# Supplementary Note: A Three-Helix Minibinder Against a Pyridoxamine 5'-Phosphate Oxidase Family Protein

## The starting interface

The target is a pyridoxamine 5'-phosphate oxidase family protein from Alistipes, and the sequence used may be one domain of it. Structures and outcomes alike are computed: they come from a model's own judgement of the interface, not from measurement. Whether any of these designs really binds is unknown.

Target sequence: MERIIQKASELLKRCQAVTFATVNGEGFPRPVPVKTLRTDDALTIWFATGIDSEKVAHIRRNMRTGASFYDRDDSVSLIGHAEVVTDPETLRDMWQPWLEAHFPGGPSDANYCLIKFTPGEGAFCLEGEFVKFRLA

Starting binder sequence: MNFSEFDVENATADEYERFYEALKKSPDSDDLSRYRALFNAARDQIRAIAAEAAASGSGEFTEEQRRSMEFLDQIIGIVVFRMDRRQ

The predicted pose of the binder on its target:
């Protein structure tokens, strides 16, 4: 099972981005593309957004979220929970130069925040095999 | 800025850097198809560079490859953020 997670992590790196879904105030899923900043061996996904974004408003109301990514015949679909992270040290640690295009105040820009997605379970279609797997 | 004229597949690291800096300064565009094309091209080029390094005798990235992948990743960051529209 650790090998399926490793293969999923490798796929995630090759995609550079994921589709991330929040639940809006009407209960509909809202999928949007996000650029991954950091992942780990448990498929935790970090990305940046604006504190004033709809994603943040949705997560603050309902932390249940999803993420998916694919390349050719390989795909991963995750459900889990997201949290909004505003800790100044973490914001500085995750900062990338390209974010300046959207957060001109740099790592201390008042609108800059992070989303930490922690998957709880997933469906993995990797190298021709399909597995559903609980991550925690 | 004309993203369709930039040759992602044959650029040097210095050319990726110059394109990244120009993109960073450019205004947002509603032409999502051009952003998607650039995302796909940059992602595919990162994959090509990684495969080239893996096939080398050492398996290590050269400085040119490392810099190219870094700037391609930065380009992807801007492009994905813009495709997210208002986010």
């Amino acid at each position: 099972m650790e090998r399926i997670i490793q293969k999923a992590s490798e796929l995630l790196k090759r995609c550079q981005a994921v589709t991330f879904a929040t639940v809006n105030g009407e209960g509909f899923p809202r999928p949007v593309p996000v650029k991954t900043l950091r992942t780990d061996d448990a498929l935790t996904i970090w990305f940046a957004t604006g504190i004033d974004s709809e994603k943040v408003a949705h997560i603050r109301r309902n932390m249940r979220t999803g993420a998916s990514f694919y390349d050719r015949d390989d795909s991963v679909s995750l459900i889990g929970h997201a949290e909004v992270v505003t800790d100044p040290e973490t914001l500085r640690d995750m900062w990338q130069p390209w974010l300046e295009a959207h957060f001109p105040g740099g790592p201390s820009d008042a609108n800059y925040c992070l989303i930490k997605f922690t998957p709880g379970e997933g469906a993995f279609c990797l190298e021709g095999e399909f597995v559903k797997f609980r991550l925690a | 800025m004309n993203f369709s004229e930039f040759d992602v597949e044959n650029a040097t690291a210095d050319e990726y850097e110059r394109f990244y800096e120009a993109l960073k300064k450019s205004p947002d565009s509603d032409d999502l198809s051009r952003y998607r094309a650039l995302f796909n091209a940059a992602r595919d080029q990162i994959r090509a560079i990684a495969a080239e390094a893996a096939a080398s005798g050492s398996g290590e990235f050269t400085e040119e490859q490392r810099r190219s992948m870094e700037f391609l990743d930065q380009i992807i960051g801007i492009v994905v953020f813009r495709m997210d529209r208002r986010q």

The binder is an 87-residue minibinder that meets the target with three helices. On helix 1, Tyr20 packs on target Trp98 and hydrogen-bonds to the backbone of Pro97 and Trp98, while Lys24 forms a salt bridge with target Glu100. Helix 2 lies by target residues Arg14 to Ala17, which it meets through Phe39, Ile46 and Arg47. Helix 3 supplies the longest row of contacts: Asp73 pairs with target Lys35, Gln74 bonds to target Gln96, and Ile76, Ile78, Val80 and Phe81 add a largely hydrophobic face.

Each round below makes its replacements together in the best design so far, called the parent.

## Helix 3 beside Trp98

Round 1: replacing glutamine 74 with valine and phenylalanine 81 with serine probably impairs binding, by a wide margin. In the parent, Gln74 hydrogen-bonds to target Gln96 and to the Trp98 backbone, and Phe81 packs against target Thr49, Trp98, His102 and Phe103. The model finds no placement of the variant it trusts, so the new contacts cannot be read. A likely factor is that serine is too small and polar to replace an aromatic ring here. The parent is unchanged.

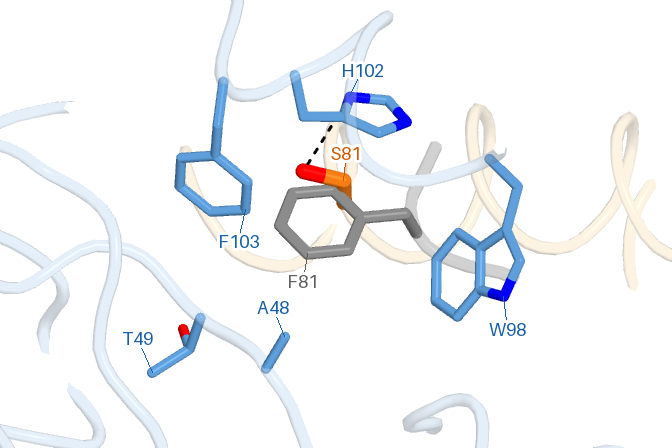
Phenylalanine 81 to serine, with the old side chain in gray, the new one in orange, and target residues including Trp98, His102 and Phe103 in blue. These views use one predicted model apiece and draw its polar contacts as dashes; only those that persist from model to model count as bonds in the text.

Round 2: for the variant with arginine 43 to alanine, glutamine 74 to lysine and glutamine 87 to leucine, the interface with the target is predicted to bind far worse. Lys74 still packs on target Pro97 and Trp98 but loses the hydrogen bonds to Gln96 and the Trp98 backbone. Ala43 rests on target Gln16, and Leu87 packs on target Pro33, with its backbone bonded to Arg30. Elsewhere, the salt bridge from Arg47 to target Asp71 disappears. The lost polar contacts may outweigh the added packing, though the three replacements cannot be separated. The starting design remains the parent.

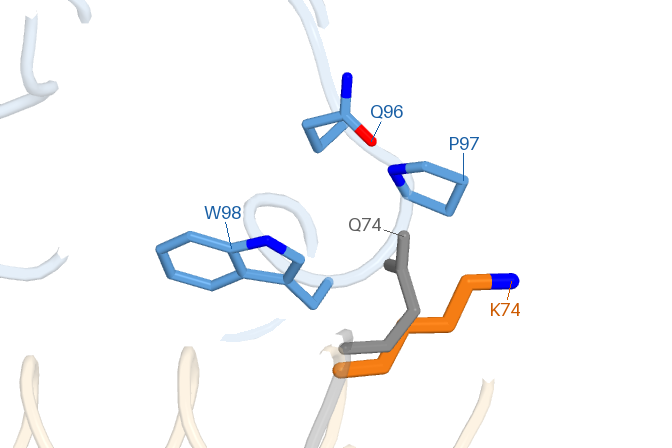
Glutamine 74 to lysine, beside target Gln96, Pro97 and Trp98.

Round 3: what the variant with alanine 51 to aspartate, glutamate 70 to phenylalanine and aspartate 84 to glycine does to predicted binding, relative to the parent, is improve it. Position 51 has no steady target contact before or after. Phe70 only grazes target Pro97, where Glu70 touches nothing steadily. Gly84 gives up packing on target Val32 and a salt bridge with target Lys55. On paper that is a net loss of contacts, so they do not explain the gain. All three replacements carry forward in the new parent.

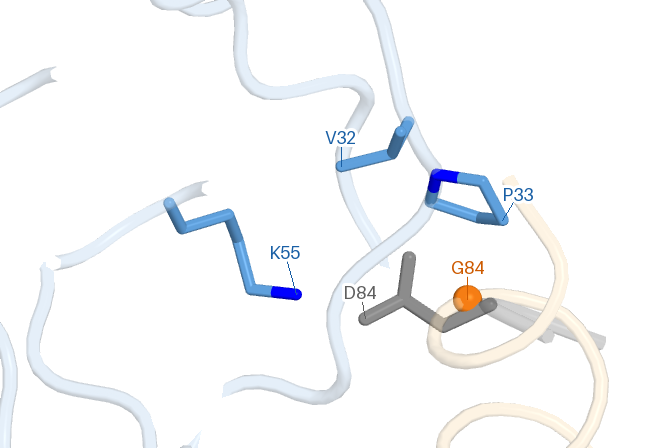
Aspartate 84 to glycine, near target Val32, Pro33 and Lys55.

Round 4: replacing arginine 47 with glutamine, isoleucine 76 with valine and isoleucine 78 with leucine probably impairs binding severely. In the parent, Arg47 pairs with target Asp71, Ile76 packs on target Gln16 and Lys35, and Ile78 packs on target Trp98 and Ala101. The variant's pose is too uncertain to interpret. Glutamine has no charge to offer Asp71, which may contribute, but the two hydrophobic swaps are modest and the size of the drop is not explained. The round 3 design stays the parent.

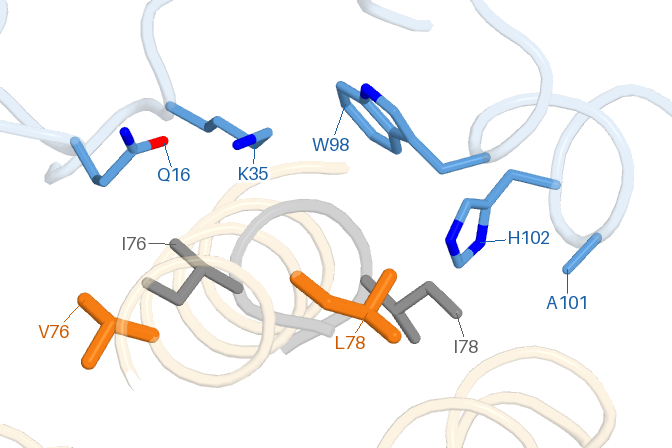
Isoleucine 78 to leucine and isoleucine 76 to valine, with target Gln16, Lys35, Trp98, Ala101 and His102.

Round 5: for the variant with isoleucine 46 to phenylalanine, glutamine 74 to tyrosine and isoleucine 78 to valine, the interface with the target is predicted to bind worse. Phe46 packs more firmly on target Gln16, and Val78 keeps the contacts of Ile78 with Trp98 and Ala101. Tyr74 packs on target Gln96, Pro97 and Trp98, but the hydrogen bonds made by Gln74 are gone, as is Tyr20's bond to the Pro97 backbone. Asp51 and Arg47 both gain contacts with target Arg14. Losing polar contacts near Trp98 may be the larger effect. The parent does not change.

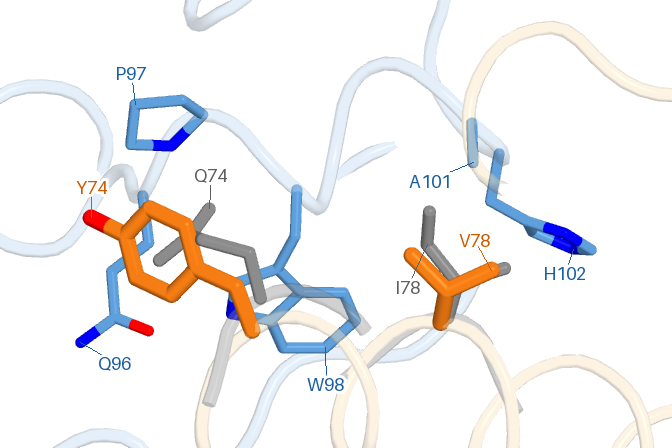
Glutamine 74 to tyrosine and isoleucine 78 to valine, around target Gln96, Pro97, Trp98, Ala101 and His102.

## Helix 2 along Arg14 to Gln16, and its neighbors

Round 6: what the variant with arginine 47 to asparagine and valine 79 to alanine does to predicted binding, relative to the parent, is improve it. Arg47's salt bridge with target Asp71 gives way to Asn47 packing on target Arg14 and hydrogen-bonding to its backbone. Position 79 has no steady target contact either way. Nearby, Asp51 now forms a salt bridge with Arg14, and Arg43 packs on target Cys15 and Gln16, while Ile78 loses Ala101. A small, uncharged polar residue plausibly suits a place beside Arg14. Both replacements join the parent.

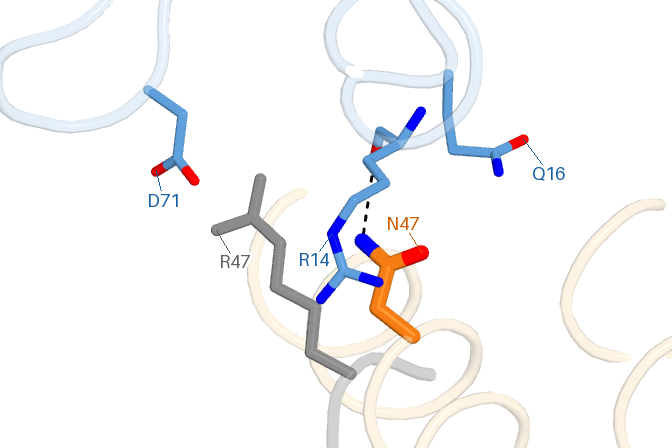
Arginine 47 to asparagine, near target Arg14, Gln16 and Asp71.

Round 7: replacing tyrosine 20 with valine and phenylalanine 81 with valine probably impairs binding, again by a large amount. Tyr20's packing on target Trp98 and its hydrogen bonds to the Pro97 and Trp98 backbone vanish, and Val20 has no steady contact. Val81 keeps target Trp98 and His102 but loses Phe103. Lys24's salt bridge with target Glu100 and Gln74's bond to target Gln96 go too. Valine is smaller than either aromatic residue and cannot hydrogen-bond through its side chain, which fits the losses. The round 6 design remains the parent.

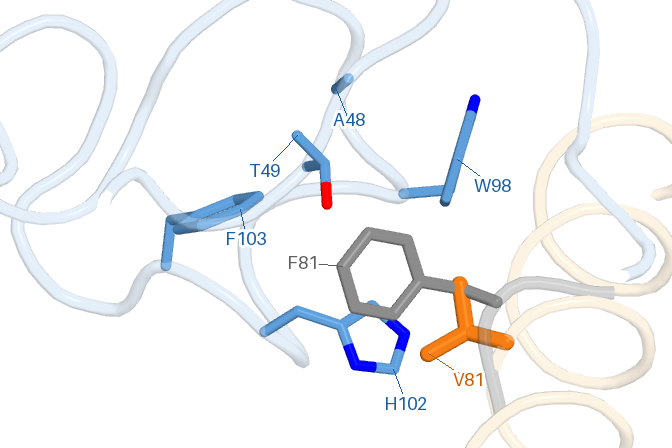
Phenylalanine 81 to valine, with target Ala48, Thr49, Trp98, His102 and Phe103.

Round 8: for the variant with isoleucine 46 to asparagine, aspartate 73 to histidine and phenylalanine 81 to leucine, the interface with the target is predicted to bind far worse. The parent's Ile46 packs on target Gln16, Asp73 forms a salt bridge with target Lys35, and Phe81 packs on target Trp98, His102 and Phe103. No reliable arrangement emerges for the variant. Histidine lacks the negative charge that pairs with Lys35, one plausible part of the loss. The same parent goes forward.

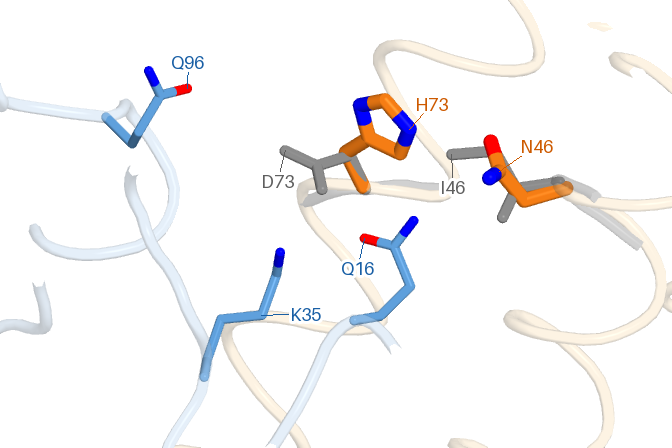
Aspartate 73 to histidine and isoleucine 46 to asparagine, laid onto the earlier design's pose beside target Gln16, Lys35 and Gln96.

Round 9: what the variant with arginine 43 to alanine and aspartate 51 to glutamate does to predicted binding, relative to the parent, is reduce it. Ala43 keeps target Gln16 but loses Cys15. Glu51 carries the same charge as aspartate yet makes no steady contact, so the salt bridge with target Arg14 is lost, and so are Asn47's contacts there. New contacts appear elsewhere, including a hydrogen bond from Arg82 to target His102. The longer glutamate side chain may fit less well beside Arg14. The parent is kept.

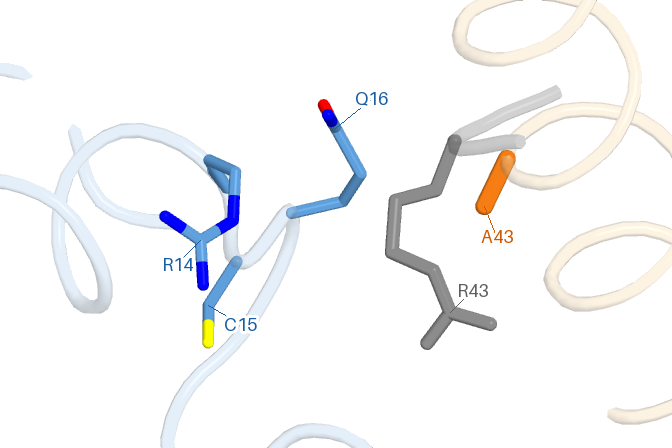
Arginine 43 to alanine, near target Arg14, Cys15 and Gln16.

Round 10: replacing arginine 43 with isoleucine, asparagine 47 with leucine and glutamine 87 with asparagine probably impairs binding by a large margin. Ile43 keeps target Gln16 but not Cys15. Leu47 still packs on target Arg14 without the hydrogen bond to its backbone, and Asp51's salt bridge with Arg14 is lost. Asn87, in contrast, gains hydrogen bonds to target Arg30 and Lys55 and keeps packing on Val32. Leucine's inability to hydrogen-bond through its side chain may matter at 47. None of the three is adopted.

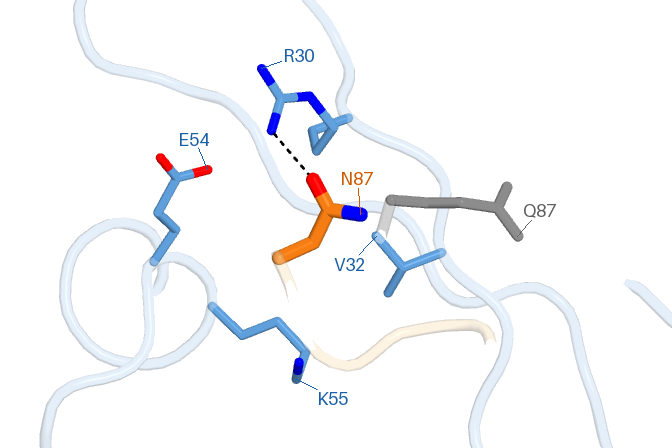
Glutamine 87 to asparagine, with the old binder laid onto the new pose near target Arg30, Val32, Glu54 and Lys55.

Round 11: for the variant with phenylalanine 39 to arginine, aspartate 51 to threonine and isoleucine 78 to valine, the interface with the target is predicted to bind far worse. In the parent, Phe39 packs on target Ala17, Asp51 pairs with target Arg14, and Ile78 packs on target Trp98. The variant cannot be placed with confidence. Threonine has no charge for Arg14, and arginine puts a charge where a hydrophobic ring sat; either could contribute. The parent stands.

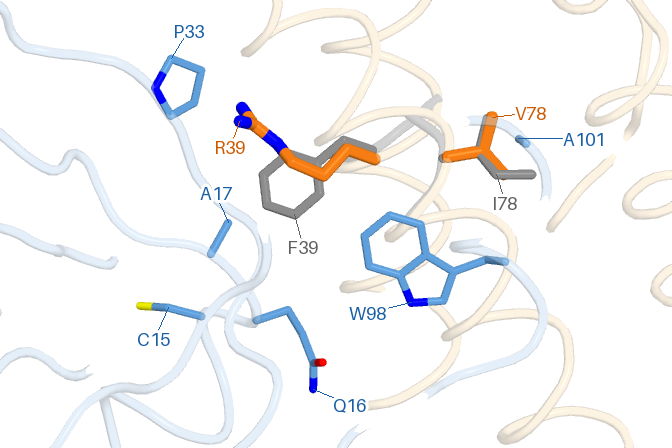
Phenylalanine 39 to arginine and isoleucine 78 to valine, laid onto the earlier design's pose near target Ala17, Pro33, Trp98 and Ala101.

## Glycine 77 and the Trp98 contacts

Round 12: what the variant with phenylalanine 70 to methionine, glutamine 74 to leucine and glycine 77 to lysine does to predicted binding, relative to the parent, is reduce it sharply. Phe70 packs on target Pro97 in the parent, Gln74 makes its hydrogen bonds to Gln96 and the Trp98 backbone, and Gly77 sits lightly against target Lys35 and Trp98. The variant yields no dependable pose. Lysine 77 would bring a second positive charge near Lys35, a possible source of repulsion. The parent is untouched.

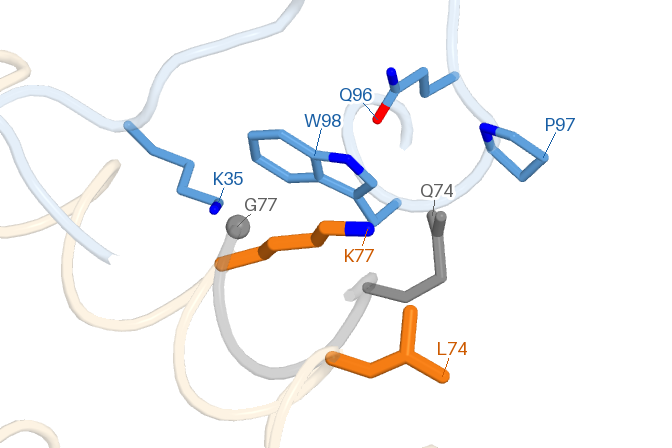
Glutamine 74 to leucine and glycine 77 to lysine, beside target Lys35, Gln96, Pro97 and Trp98.

Round 13: replacing tyrosine 20 with glutamine and phenylalanine 81 with asparagine probably impairs binding very substantially. The binder shifts on the target, and neither new residue makes a steady contact. Phe70's packing on target Pro97 and Gln74's bond to target Gln96 are lost as well. Two polar side chains probably cannot stand in for two aromatic ones around Trp98. The parent holds.

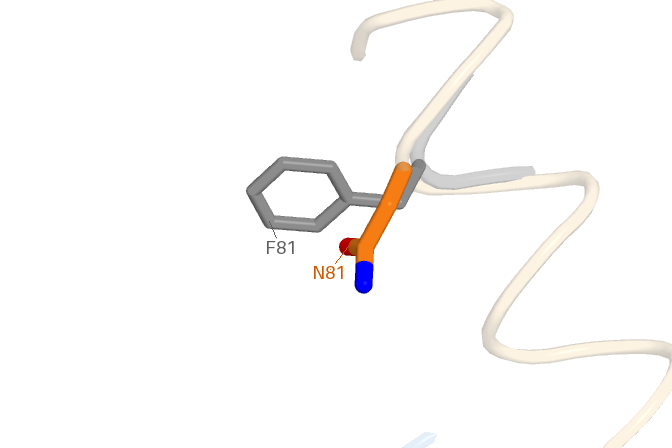
Phenylalanine 81 to asparagine, with the old binder laid onto the new pose and no target residue close enough to be drawn.

Round 14: for the variant with asparagine 47 to leucine and glycine 77 to asparagine, the interface with the target is predicted to bind far worse. Asn47's hydrogen bond to the target Arg14 backbone is the clearest contact at stake, since Gly77 only skims Lys35 and Trp98. With no trustworthy pose, the contacts cannot apportion the loss. Leucine does lack the polar group that asparagine uses at 47. Neither replacement is kept.

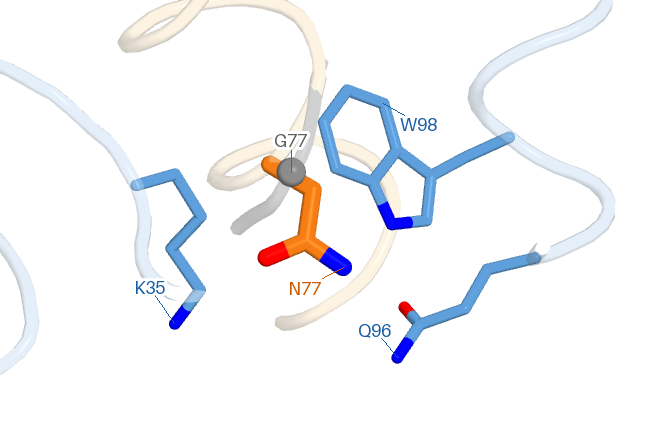
Glycine 77 to asparagine, near target Lys35, Gln96 and Trp98.

Round 15: what the variant with tyrosine 20 to asparagine, lysine 24 to arginine and glycine 77 to alanine does to predicted binding, relative to the parent, is reduce it greatly. Asn20 has no steady contact. Arg24 keeps the positive charge but loses the salt bridge with target Glu100 and only brushes Ala101. Ala77 packs on target Lys35 and Trp98, yet Gln74 loses its hydrogen bonds to Gln96 and the Trp98 backbone. Losing Tyr20's aromatic ring is a likely contributor. The parent carries on unchanged.

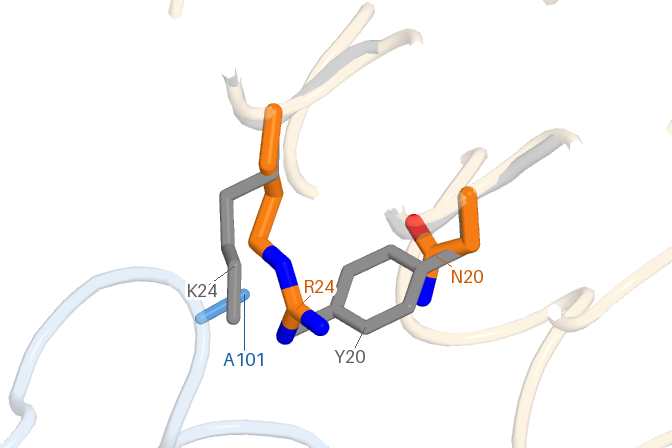
Lysine 24 to arginine and tyrosine 20 to asparagine, with the old binder laid onto the new pose near target Ala101.

## Helix 2 and the end of helix 3

Round 16: replacing isoleucine 46 with threonine and asparagine 47 with arginine probably makes no difference to binding. Thr46 touches target Gln16 only lightly. Arg47 keeps a hydrogen bond to the Arg14 backbone and adds a salt bridge with target Asp71, but lies near the like charge of target Arg72. Arg82 gains contacts with target His102, while Arg43 loses Cys15 and Gln16 and Asp51 loses Arg14. Gains and losses of charge pairing may roughly cancel. With no clear advantage, the parent stays.

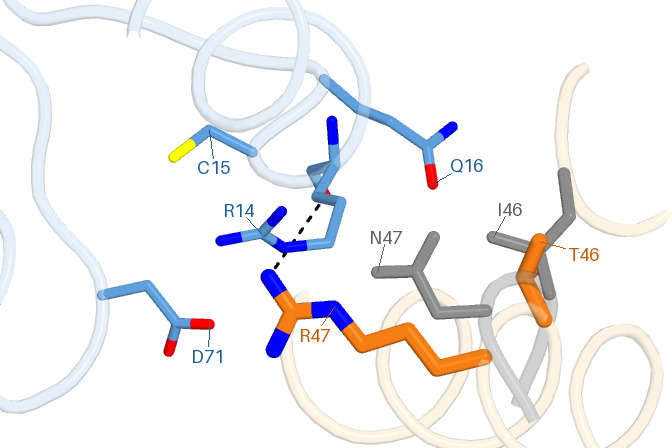
Asparagine 47 to arginine and isoleucine 46 to threonine, around target Arg14, Cys15, Gln16 and Asp71.

Round 17: for the variant with phenylalanine 70 to serine, glycine 77 to tyrosine and phenylalanine 81 to tyrosine, the interface with the target is predicted to bind far worse. Tyr77 packs on target Lys35, Trp98, Leu99 and His102, but Tyr20 loses all its contacts with Pro97 and Trp98. Tyr81 keeps only His102, and Ser70 no longer packs on Pro97. The bulk of Tyr77 may disturb the surrounding contacts. The parent is retained.

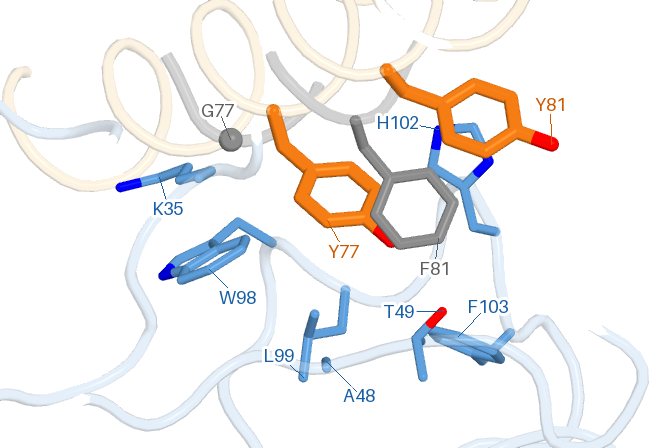
Glycine 77 to tyrosine and phenylalanine 81 to tyrosine, with target Lys35, Trp98, Leu99, His102 and Phe103.

Round 18: what the variant with lysine 24 to arginine, aspartate 51 to serine and glycine 77 to leucine does to predicted binding, relative to the parent, is reduce it by a wide margin. The parent's salt bridges from Lys24 to target Glu100 and from Asp51 to target Arg14 are both at stake, but the variant's pose is too unsure to show what replaces them. Serine cannot supply the charge that pairs with Arg14. The parent remains in place.

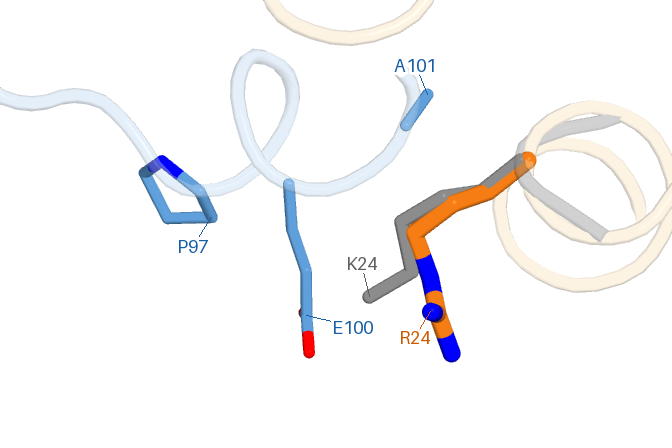
Lysine 24 to arginine, laid onto the earlier design's pose near target Pro97, Glu100 and Ala101.

Round 19: replacing arginine 43 with asparagine and glycine 84 with tryptophan probably impairs binding heavily. Asn43 packs on target Gln16 and hydrogen-bonds to its backbone, but loses Cys15. Trp84 packs on target Val32 and Pro33, while neighboring Val80 loses Pro33. The large tryptophan may crowd this end of helix 3, though the visible contacts do not account for so large a drop. Neither replacement is taken up.

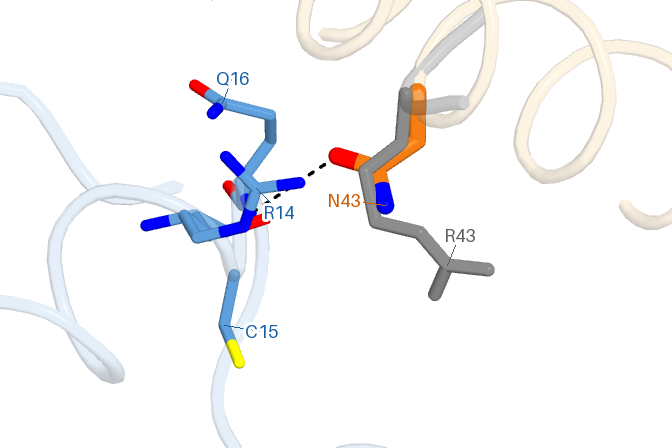
Arginine 43 to asparagine, near target Arg14, Cys15 and Gln16.

## The final design

The best design overall is the round 6 parent, predicted to bind far better than the start. It carries aspartate 51, phenylalanine 70, glycine 84, asparagine 47 and alanine 79.

Final binder sequence: MNFSEFDVENATADEYERFYEALKKSPDSDDLSRYRALFNAARDQINAIADEAAASGSGEFTEEQRRSMFFLDQIIGIAVFRMGRRQ

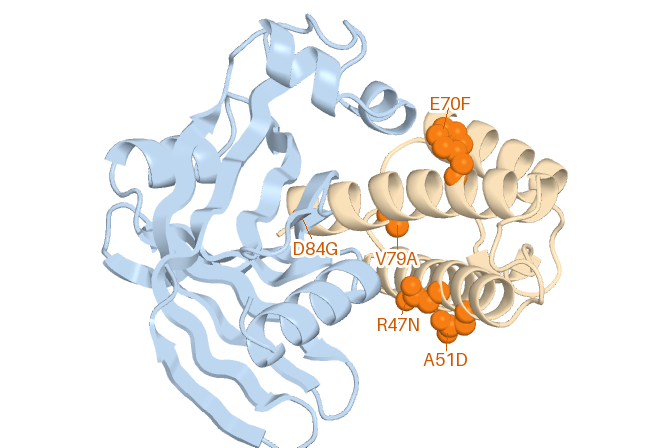
The whole final complex, with the target in pale blue, the binder in pale orange, and the side chains that differ from the start as orange spheres.

## What this target wants from a binder

Every round combines replacements, so these lessons describe what the predictions favor, not the proven effect of any single residue.

Around target Trp98, they favor aromatic residues at 20 and 81. Valine, glutamine and asparagine at 20 all lose Tyr20's contacts, and no substitute for Phe81, not even tyrosine, comes through well. Between them, Gln74 is best left as a side chain that can both pack and hydrogen-bond: valine, lysine, tyrosine and leucine all appear in weaker variants. Gly77 is best kept small, since every larger residue tried there accompanies a large predicted loss.

Along target Arg14 to Gln16, the predictions favor asparagine at 47 and aspartate at 51. Leucine at 47 fares badly twice, whereas arginine, paired with threonine 46, comes out level. Glutamate, threonine and serine at 51 all sit in weaker variants. Arg43 is worth keeping, and a hydrophobic residue suits 39, where arginine was the only alternative tried.

Charge should match the target: Lys24 faces Glu100, and Asp73 faces Lys35. Arginine at 24 is no safe substitute despite its like charge. At the end of helix 3, glycine 84 is part of the best design and tryptophan part of a much weaker one. Above all, avoid trading the aromatic and hydrogen-bonding contacts around Trp98 for extra packing alone.